Exposed carboxylates, backbone peptide groups and a small hydrophobic patch make an awkward surface to bind, because a partner has to cover the nonpolar atoms while replacing the water it strips from the polar ones. This was the problem posed by a site on the Ragulator complex protein LAMTOR5 homolog from Ixodes scapularis. Every structure here was predicted, and every binding outcome was inferred from those structures, with nothing measured.

Target sequence: MEAPLVKCLDEILDSGAVGVICADKDGLALHSAGQVQLRAAGVITALASLAKQIDPSCDTTPTIHLESDSLDVYIQQKEQVSLAVYSTPKK

Starting antibody Fv: VH: QVQLVQSGAEVKKPGASVKVSCKASGYTFTSKFIHWVRQAPGQGLEWMGYIVLKSGVTKYNEKFKGKATMTSDTSASTAYMELSSLRSDDTAVYYCARGTYSSILLFPYWGQGTTVTVSS VL: DIVMTQSPSTLSASVGDRVTITCKASQSIDNELAWYQQKPGKAPKLLISDATKLQSGVPSRFSGSGSGTEFTLTISSLQPDDFATYFCQQYLSLLATFGQGTKLEIK

This is the structural model for those sequences.
């Protein structure tokens, strides 16, 4: 599974994202690239799990979008994998 | 092996423009962010910005907005930087640089530099 | 912007000397600091990342220390090949900034 994941993360950076982290259900980083800190993997997974609790009847986990002056972060969980994409703000 | 090969030295008059190229090769553990760094004679290094080769997405140091325009040609694996309305204080060596996948702003890979001289 | 300030600007030393170059950041950059060596007419060469991590192929006489706002590069016993200009760089922010450089000259 490593080669398809690496290619996917590579394509995310190709699109202009500055960082990406992929984590398992336990918050362990599976792969990362770009300007990210590995210790964030646990935080990303926790946020995604909490977001699912907002509407537990929904089949899909909501996407989290964090906006700041310096950085935007998009977090989504799919099939027990959490993905965070870091981008510069669109201003 | 990672290589960055830049175009040759340029001599220009004030008011002209110049376009410097940086051809990238080698992909193992390298980021696709091409950075430009300026070094005026006898001076330190100044980060000018980056371009993502494949998407053309850019980020500029505000100091160089309006002076520098970065573009890319993905099929040629080449980044370009155009300097417009040249002045004598634009005289410098211009480097391209590349990071790793894990550190896009840390530069283990540099081009050989392109000297741009602006004189009347 | 995070301003990086190096001291001294010029350092004269002899082969065999121990030298120390200091770099100060205007705000905490944790350990996101690199050191580069540059010889005349050449591109900079990365020596140290993460304040202390020696790059492959760099002699062990080079070492880095510090965190937060103050960092040092130490060369334990100067060799002739070590006379060059040295730059620090922070890479905590997406606006990378360099120190002004320290020229290490033969006494």
């Amino acid at each position: 599974m490593e080669a398809p994941l690496v290619k996917c993360l590579d394509e995310i950076l190709d699109s202009g994202a500055v960082g990406v982290i992929c984590a398992d259900k336990d918050g362990l980083a599976l792969h990362s690239a770009g300007q990210v800190q590995l210790r964030a993997a646990g935080v990303i997974t926790a946020l995604a799990s909490l977001a699912k609790q907002i509407d537990p009847s929904c089949d899909t986990t909501p996407t989290i979008h964090l906006e700041s002056d310096s950085l935007d972060v998009y977090i989504q969980q799919k099939e027990q994998v959490s993905l965070a994409v870091y981008s510069t703000p669109k201003k | 092996q990672v290589q960055l090969v830049q175009s040759g030295a340029e001599v220009k008059k004030p008011g002209a423009s110049v376009k410097v190229s940086c051809k990238a090769s080698g992909y193992t553990f390298t980021s696709k962010f091409i950075h430009w760094v300026r070094q005026a004679p006898g001076q330190g290094l100044e980060w000018m910005g980056y371009i993502v080769l494949k998407s053309g997405v850019t980020k500029y140091n505000e100091k160089f907005k309006g002076k520098a325009t970065m573009t890319s040609d993905t099929s040629a694996s080449t980044a370009y930087m155009e300097l417009s309305s040249l002045r004598s204080d634009d005289t410098a060596v211009y480097y391209c640089a590349r990071g790793t996948y894990s550190s896009i702003l840390l530069f283990p890979y540099w081009g050989q530099g392109t000297t741009v001289t602006v004189s009347s | 912007d995070i301003v990086m300030t190096q001291s001294p600007s010029t350092l004269s030393a002899s082969v065999g000397d121990r030298v120390t170059i200091t770099c100060k950041a205007s705000q905490s950059i944790d350990n996101e600091l690199a050191w580069y060596q540059q010889k005349p007419g050449k591109a900079p060469k990365l020596l140290i990342s993460d304040a202390t991590k020696l790059q492959s192929g760099v002699p062990s006489r080079f070492s880095g220390s510090g965190s937060g706002t103050e960092f040092t590069l130490t060369i334990s016993s100067l060799q002739p090949d070590d006379f060059a200009t040295y730059f620090c760089q922070q890479y905590l922010s997406l606006l990378a900034t360099f120190g002004q450089g320290t020229k290490l000259e033969i006494k």

Numbering is sequential along each chain, and antibody residues are marked heavy or light. At the start, heavy CDR-H1 and CDR-H2 faced the target from D10 to V18, while CDR-H3 and light CDR-L3 reached target A33 to Q35. Each mutant was made from the reference, the best design so far, and its substitutions were kept only if it improved on that design.

Heavy K32N+I104M changed a CDR-H1 lysine that formed salt bridges with target D10 and D14, and a CDR-H3 isoleucine that lay against target V18 and Q35. According to the model, the pair likely diminished binding greatly. No reliable pose emerged, and the cost of losing the charge could not be separated from that of reshaping the hydrophobic contact.

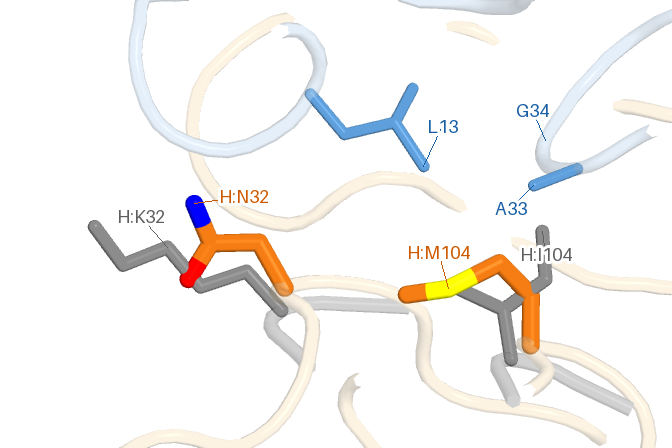
Heavy K32N+I104M near target L13, A33 and G34, with the old binder laid onto the new pose, old side chains gray, new ones orange and target residues blue. These views use one predicted model apiece and draw its polar contacts as dashes; some don't hold up in repeat predictions, and the text doesn't count them.

Heavy K32R changed the same lysine between target D10 and D14. This mutant was predicted to be about as good a binder as the reference. Arginine bridged only to target D14, and heavy F33 left target V18, but light E32 gained a hydrogen bond to target Q37, possibly evening things out.

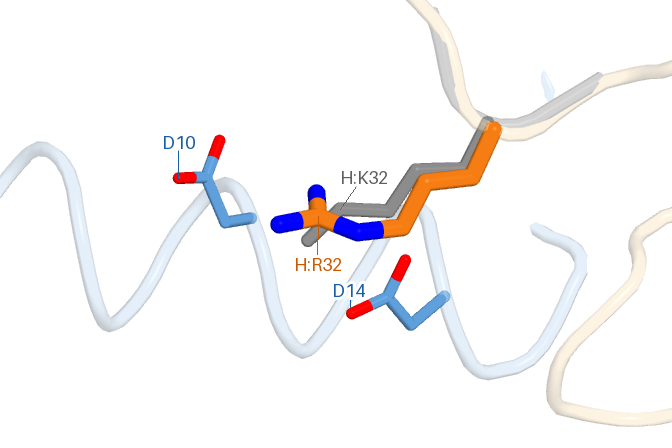
Heavy K32R beside target D10 and D14.

Heavy P108Y replaced a CDR-H3 proline that had no lasting contact with the target. Expected binding was probably weaker than the reference's. The tyrosine made no steady contact either, but heavy Y101 traded packing on target A33 for a hydrogen bond to target D14, and heavy L105 reached target Q35. The proline may have helped shape the loop.

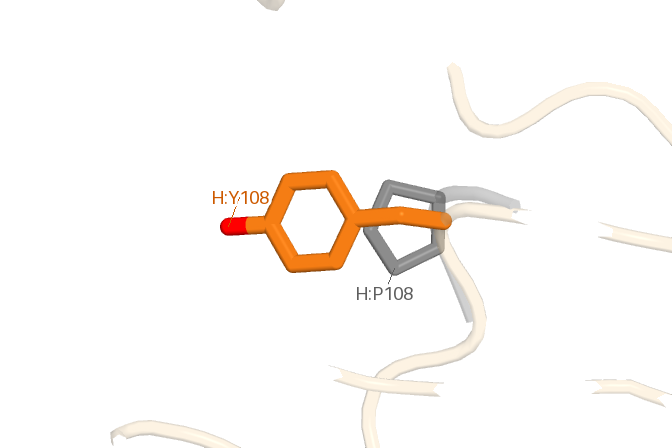
Heavy P108Y, with no target residue near enough to draw.

Heavy K32R+Y101I changed the lysine at target D10 and D14 along with a CDR-H3 tyrosine that rested on target D10 and A33 and paired its backbone with target G34. The mutant was expected to bind far more weakly than the reference, and it could not be placed with confidence. Since heavy K32R alone had been neutral, the isoleucine was the likely cause.

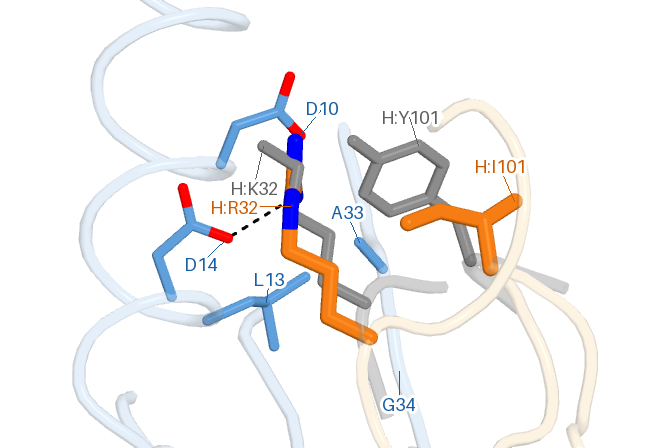
Heavy K32R+Y101I with target D10, L13, D14, A33 and G34.

Heavy V52L lengthened a CDR-H2 valine that sat against target D14. It made predicted binding much weaker. There was no dependable pose to inspect, but leucine may have been too long for the space at the end of the target helix.

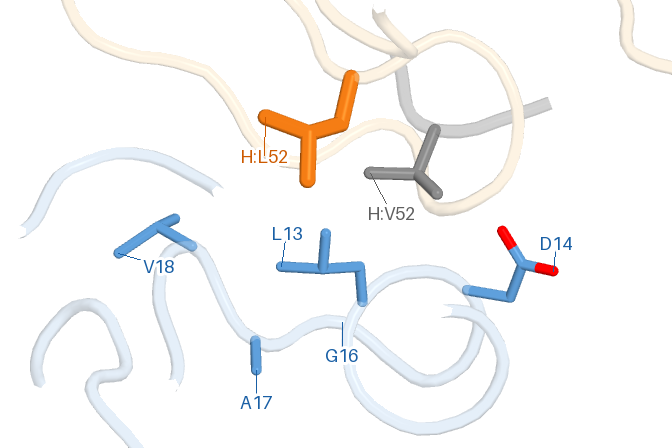
Heavy V52L with target L13, D14, G16, A17 and V18.

Heavy K54Y replaced a CDR-H2 lysine that both leaned on target D14 and paired with its charge. From what the model said, this likely had little effect on binding. Tyrosine kept the packing, heavy V52 lost its own contact with that aspartate, and light E32 bonded to target Q37. This salt bridge appeared dispensable.

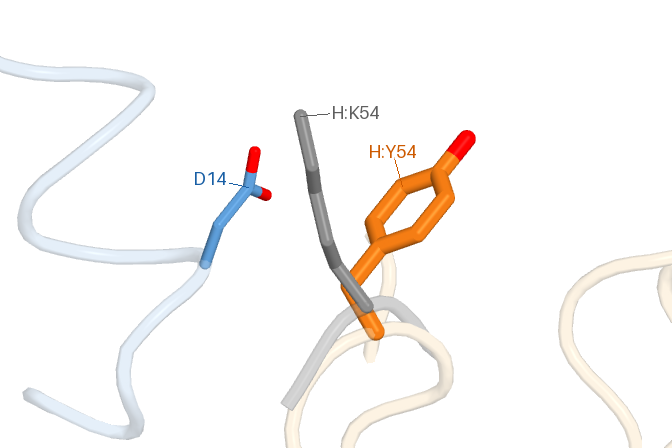
Heavy K54Y beside target D14.

Heavy Y101R exchanged the tyrosine that touched target D10, A33 and G34. The mutant was modelled as a better binder and became the reference. Arginine preserved the backbone hydrogen bond with target G34 and the packing on target D10, and added a salt bridge to that aspartate. Matching the helix's negative charge probably explained the gain.

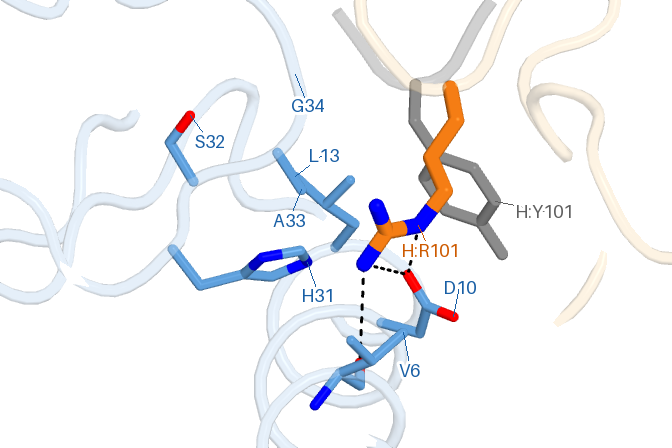
Heavy Y101R among target V6, D10, L13 and H31 to G34.

Heavy K59S shortened a CDR-H2 lysine that lay against target T88. Expected binding was on par with the reference's. Serine only grazed the threonine, while heavy I104 gained contacts with target G34 and Q35, which may have offset the loss.

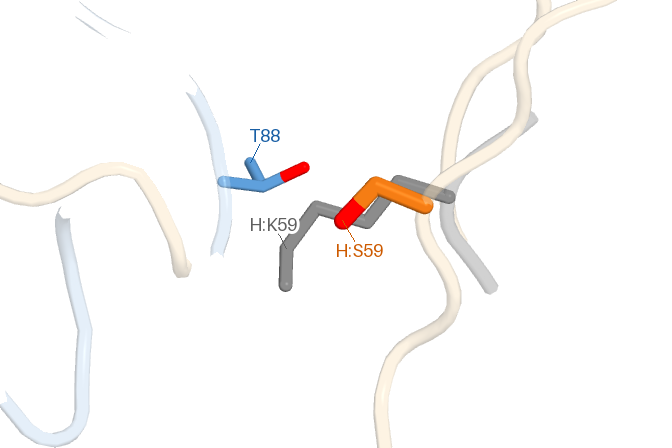
Heavy K59S beside target T88.

Heavy R101V removed the arginine that bridged to target D10 and bonded to the backbone of target G34. The mutant was expected to bind far more weakly than the reference, and its pose was uncertain. Valine could not pair with the aspartate. Tyrosine had managed without a charge, however, so a short, β-branched side chain probably also fitted poorly, as isoleucine had suggested.

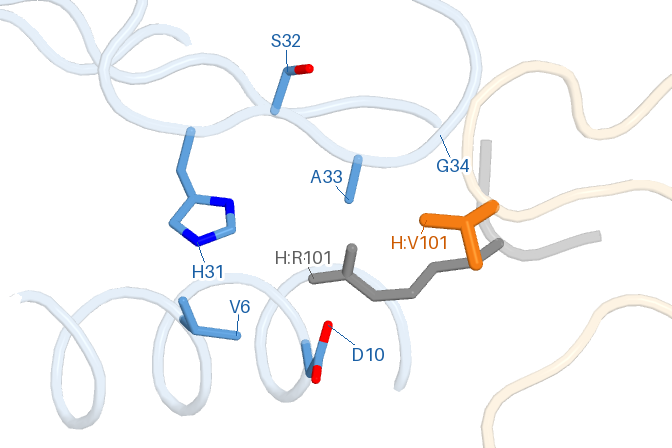
Heavy R101V with target V6, D10 and H31 to G34.

Heavy S55L replaced a CDR-H2 serine that hydrogen-bonded to the backbone of target D14 and touched target S15. It made predicted binding far weaker. The model settled on no clear pose, plausibly because leucine put bulk where a small hydroxyl had met the backbone.

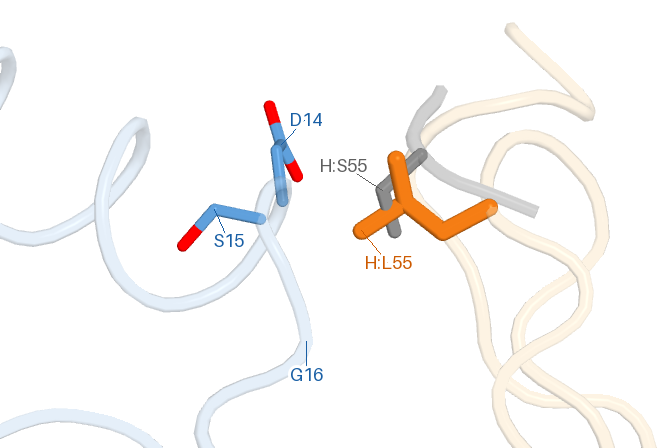
Heavy S55L with target D14, S15 and G16.

Heavy F33P changed the CDR-H1 phenylalanine that covered target V18. By the model's account, it likely reduced binding sharply. No trustworthy pose remained. Proline removed both the aromatic ring and a backbone NH, and may have distorted the loop.

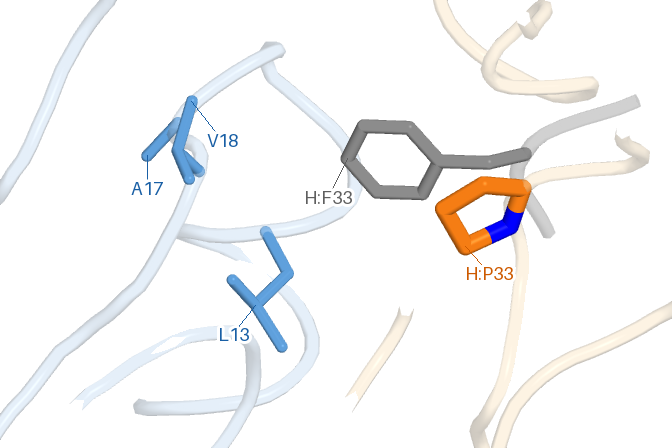
Heavy F33P with target L13, A17 and V18.

Light D30Q altered a CDR-L1 aspartate in marginal contact with target Q37 and R39. The mutant was predicted to be a worse binder than the reference. Glutamine nonetheless hydrogen-bonded to both residues, while heavy R101 lost its packing on target D10. A negative charge near target R39 may have been worth more than the neutral bonds.

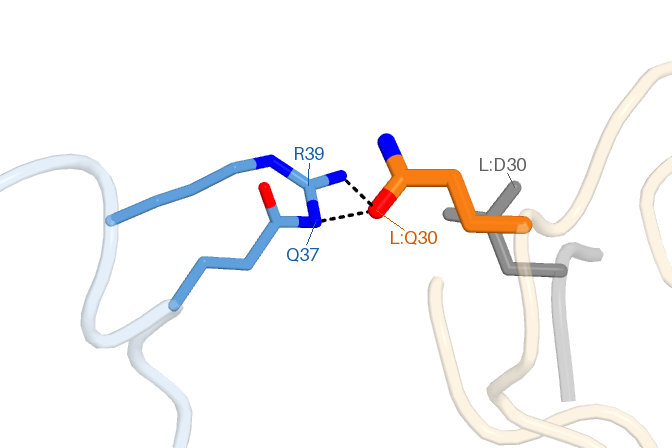
Light D30Q beside target Q37 and R39.

Light E32G removed a CDR-L1 side chain that only brushed target Q35. Expected binding stayed level with the reference's. Glycine made no steady contact, and the glutamate had apparently contributed little.

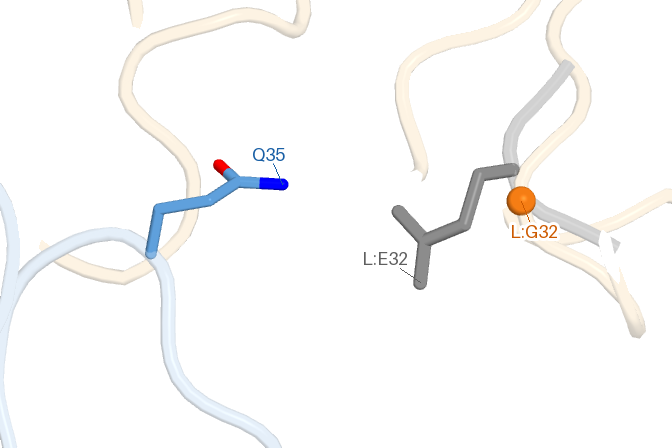
Light E32G near target Q35.

Heavy V57Q replaced a CDR-H2 valine that rested on target G16. The mutant was expected to bind more weakly than the reference. Glutamine instead hydrogen-bonded to the backbone of target S15, and light L94 lost contact with target Q35. A compact nonpolar group probably suited the flat glycine surface better than a flexible amide that had to shed water.

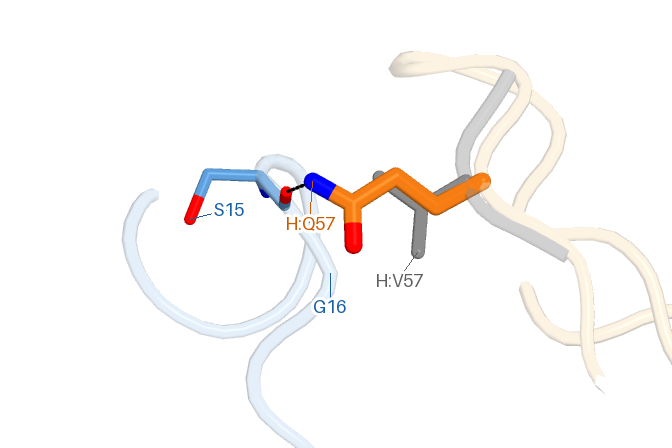
Heavy V57Q beside target S15 and G16.

Heavy K59Y put an aromatic ring in place of the lysine on target T88. It made predicted binding stronger and joined heavy Y101R in the reference. Tyrosine packed on the same threonine, perhaps offering a broader, more rigid surface. Heavy R101 also gained a hydrogen bond to the backbone of target S32, though that had appeared with heavy K59S without a net benefit.

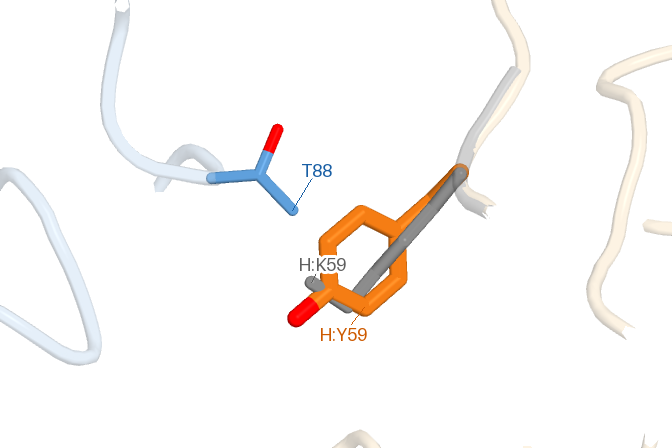
Heavy K59Y beside target T88.

Light L95S changed a CDR-L3 leucine with no persistent target contact. The model suggested it likely left binding unchanged. Serine also stayed off the target, and gains by heavy K54 and I104 may have balanced the packing lost by heavy R101.

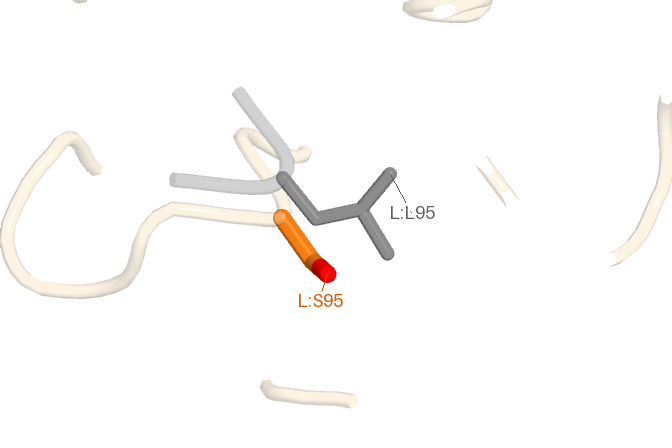
Light L95S, with no target residue within drawing distance.

Heavy S55R enlarged the serine that met target D14 and S15. The mutant was modelled as a far worse binder than the reference. Arginine lay against target D14 without the backbone hydrogen bond, and heavy R101 lost contacts with target D10, H31 and S32. As with leucine, the position seemed to need a small hydrogen-bond donor, even beside an acid.

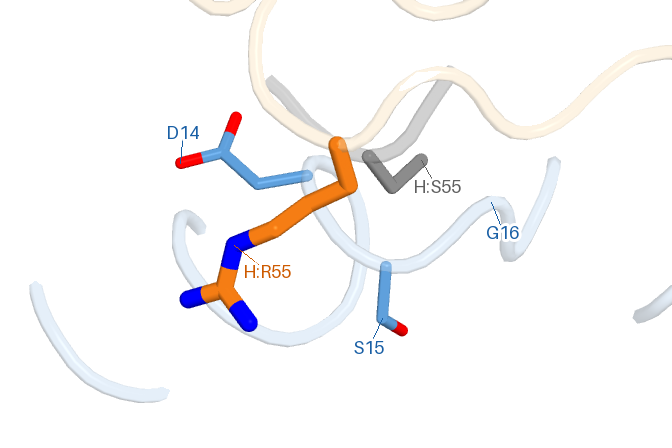
Heavy S55R with target D14, S15 and G16.

Heavy F33I + light L92N changed the phenylalanine on target V18 and a CDR-L3 leucine that skimmed target Q35 and Q37. The mutant was expected to bind much more weakly than the reference. With no convincing pose and neither substitution tried alone, the loss could not be assigned to either.

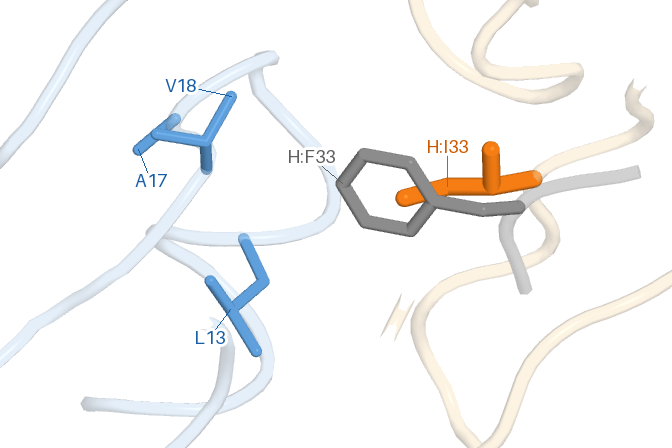
Heavy F33I with target L13, A17 and V18.

Heavy F33R+T100I changed that phenylalanine on target V18 together with a CDR-H3 threonine that had no stable target contact. The pair made predicted binding slightly stronger and was kept. Arginine hydrogen-bonded to the backbones of target L13 and A17, the isoleucine stayed off the target, and heavy R101 lost its bond to target H31. Satisfying carbonyls near the helix end may have helped, though an indirect effect of the isoleucine could not be excluded.

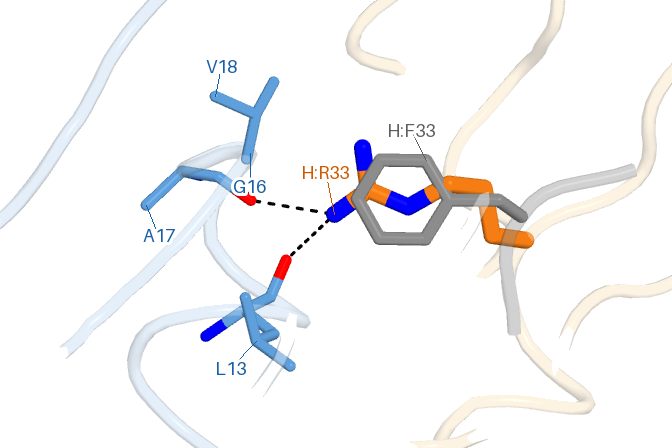
Heavy F33R with target L13, G16, A17 and V18.

The best design overall carried heavy F33R+K59Y+T100I+Y101R and an unchanged light chain. It was predicted to bind far better than the start, with moderate confidence in the modelled interface.

Final sequence: VH: QVQLVQSGAEVKKPGASVKVSCKASGYTFTSKRIHWVRQAPGQGLEWMGYIVLKSGVTYYNEKFKGKATMTSDTSASTAYMELSSLRSDDTAVYYCARGIRSSILLFPYWGQGTTVTVSS VL: DIVMTQSPSTLSASVGDRVTITCKASQSIDNELAWYQQKPGKAPKLLISDATKLQSGVPSRFSGSGSGTEFTLTISSLQPDDFATYFCQQYLSLLATFGQGTKLEIK

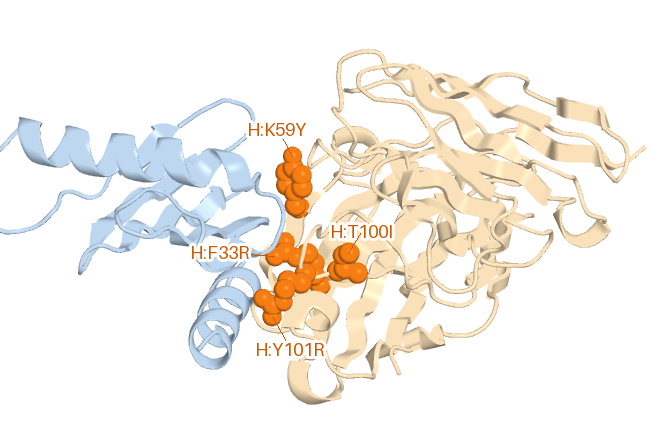
The final complex, with the target pale blue, the binder pale orange and side chains that differ from the start as orange spheres.

The predictions favored a binder with arginine at heavy 101, pairing with target D10 while its backbone bonded to target G34, and tyrosine at heavy 59 against target T88. Around target D14 to G16 they favored small side chains: valine at heavy 52 and 57 and serine at heavy 55. Heavy 33 could cover target V18 as phenylalanine or, alongside heavy I100, bond to the target backbone as arginine. Heavy I104 and light L94 supplied nonpolar contact with target V18, the backbones of light Y91 and L92 held target Q35, and aspartate was preferred to glutamine at light 30, opposite target R39. Heavy 54, light 32 and light 95 tolerated the substitutions tried, and heavy 32 accepted another positive residue. The models argued against extra bulk at heavy 52 or 55, glutamine at heavy 57, β-branched residues at heavy 101, proline at heavy 33 and, less certainly, tyrosine in place of heavy P108. Added hydrogen bonds did not by themselves improve predicted binding when they cost a matched charge or close packing.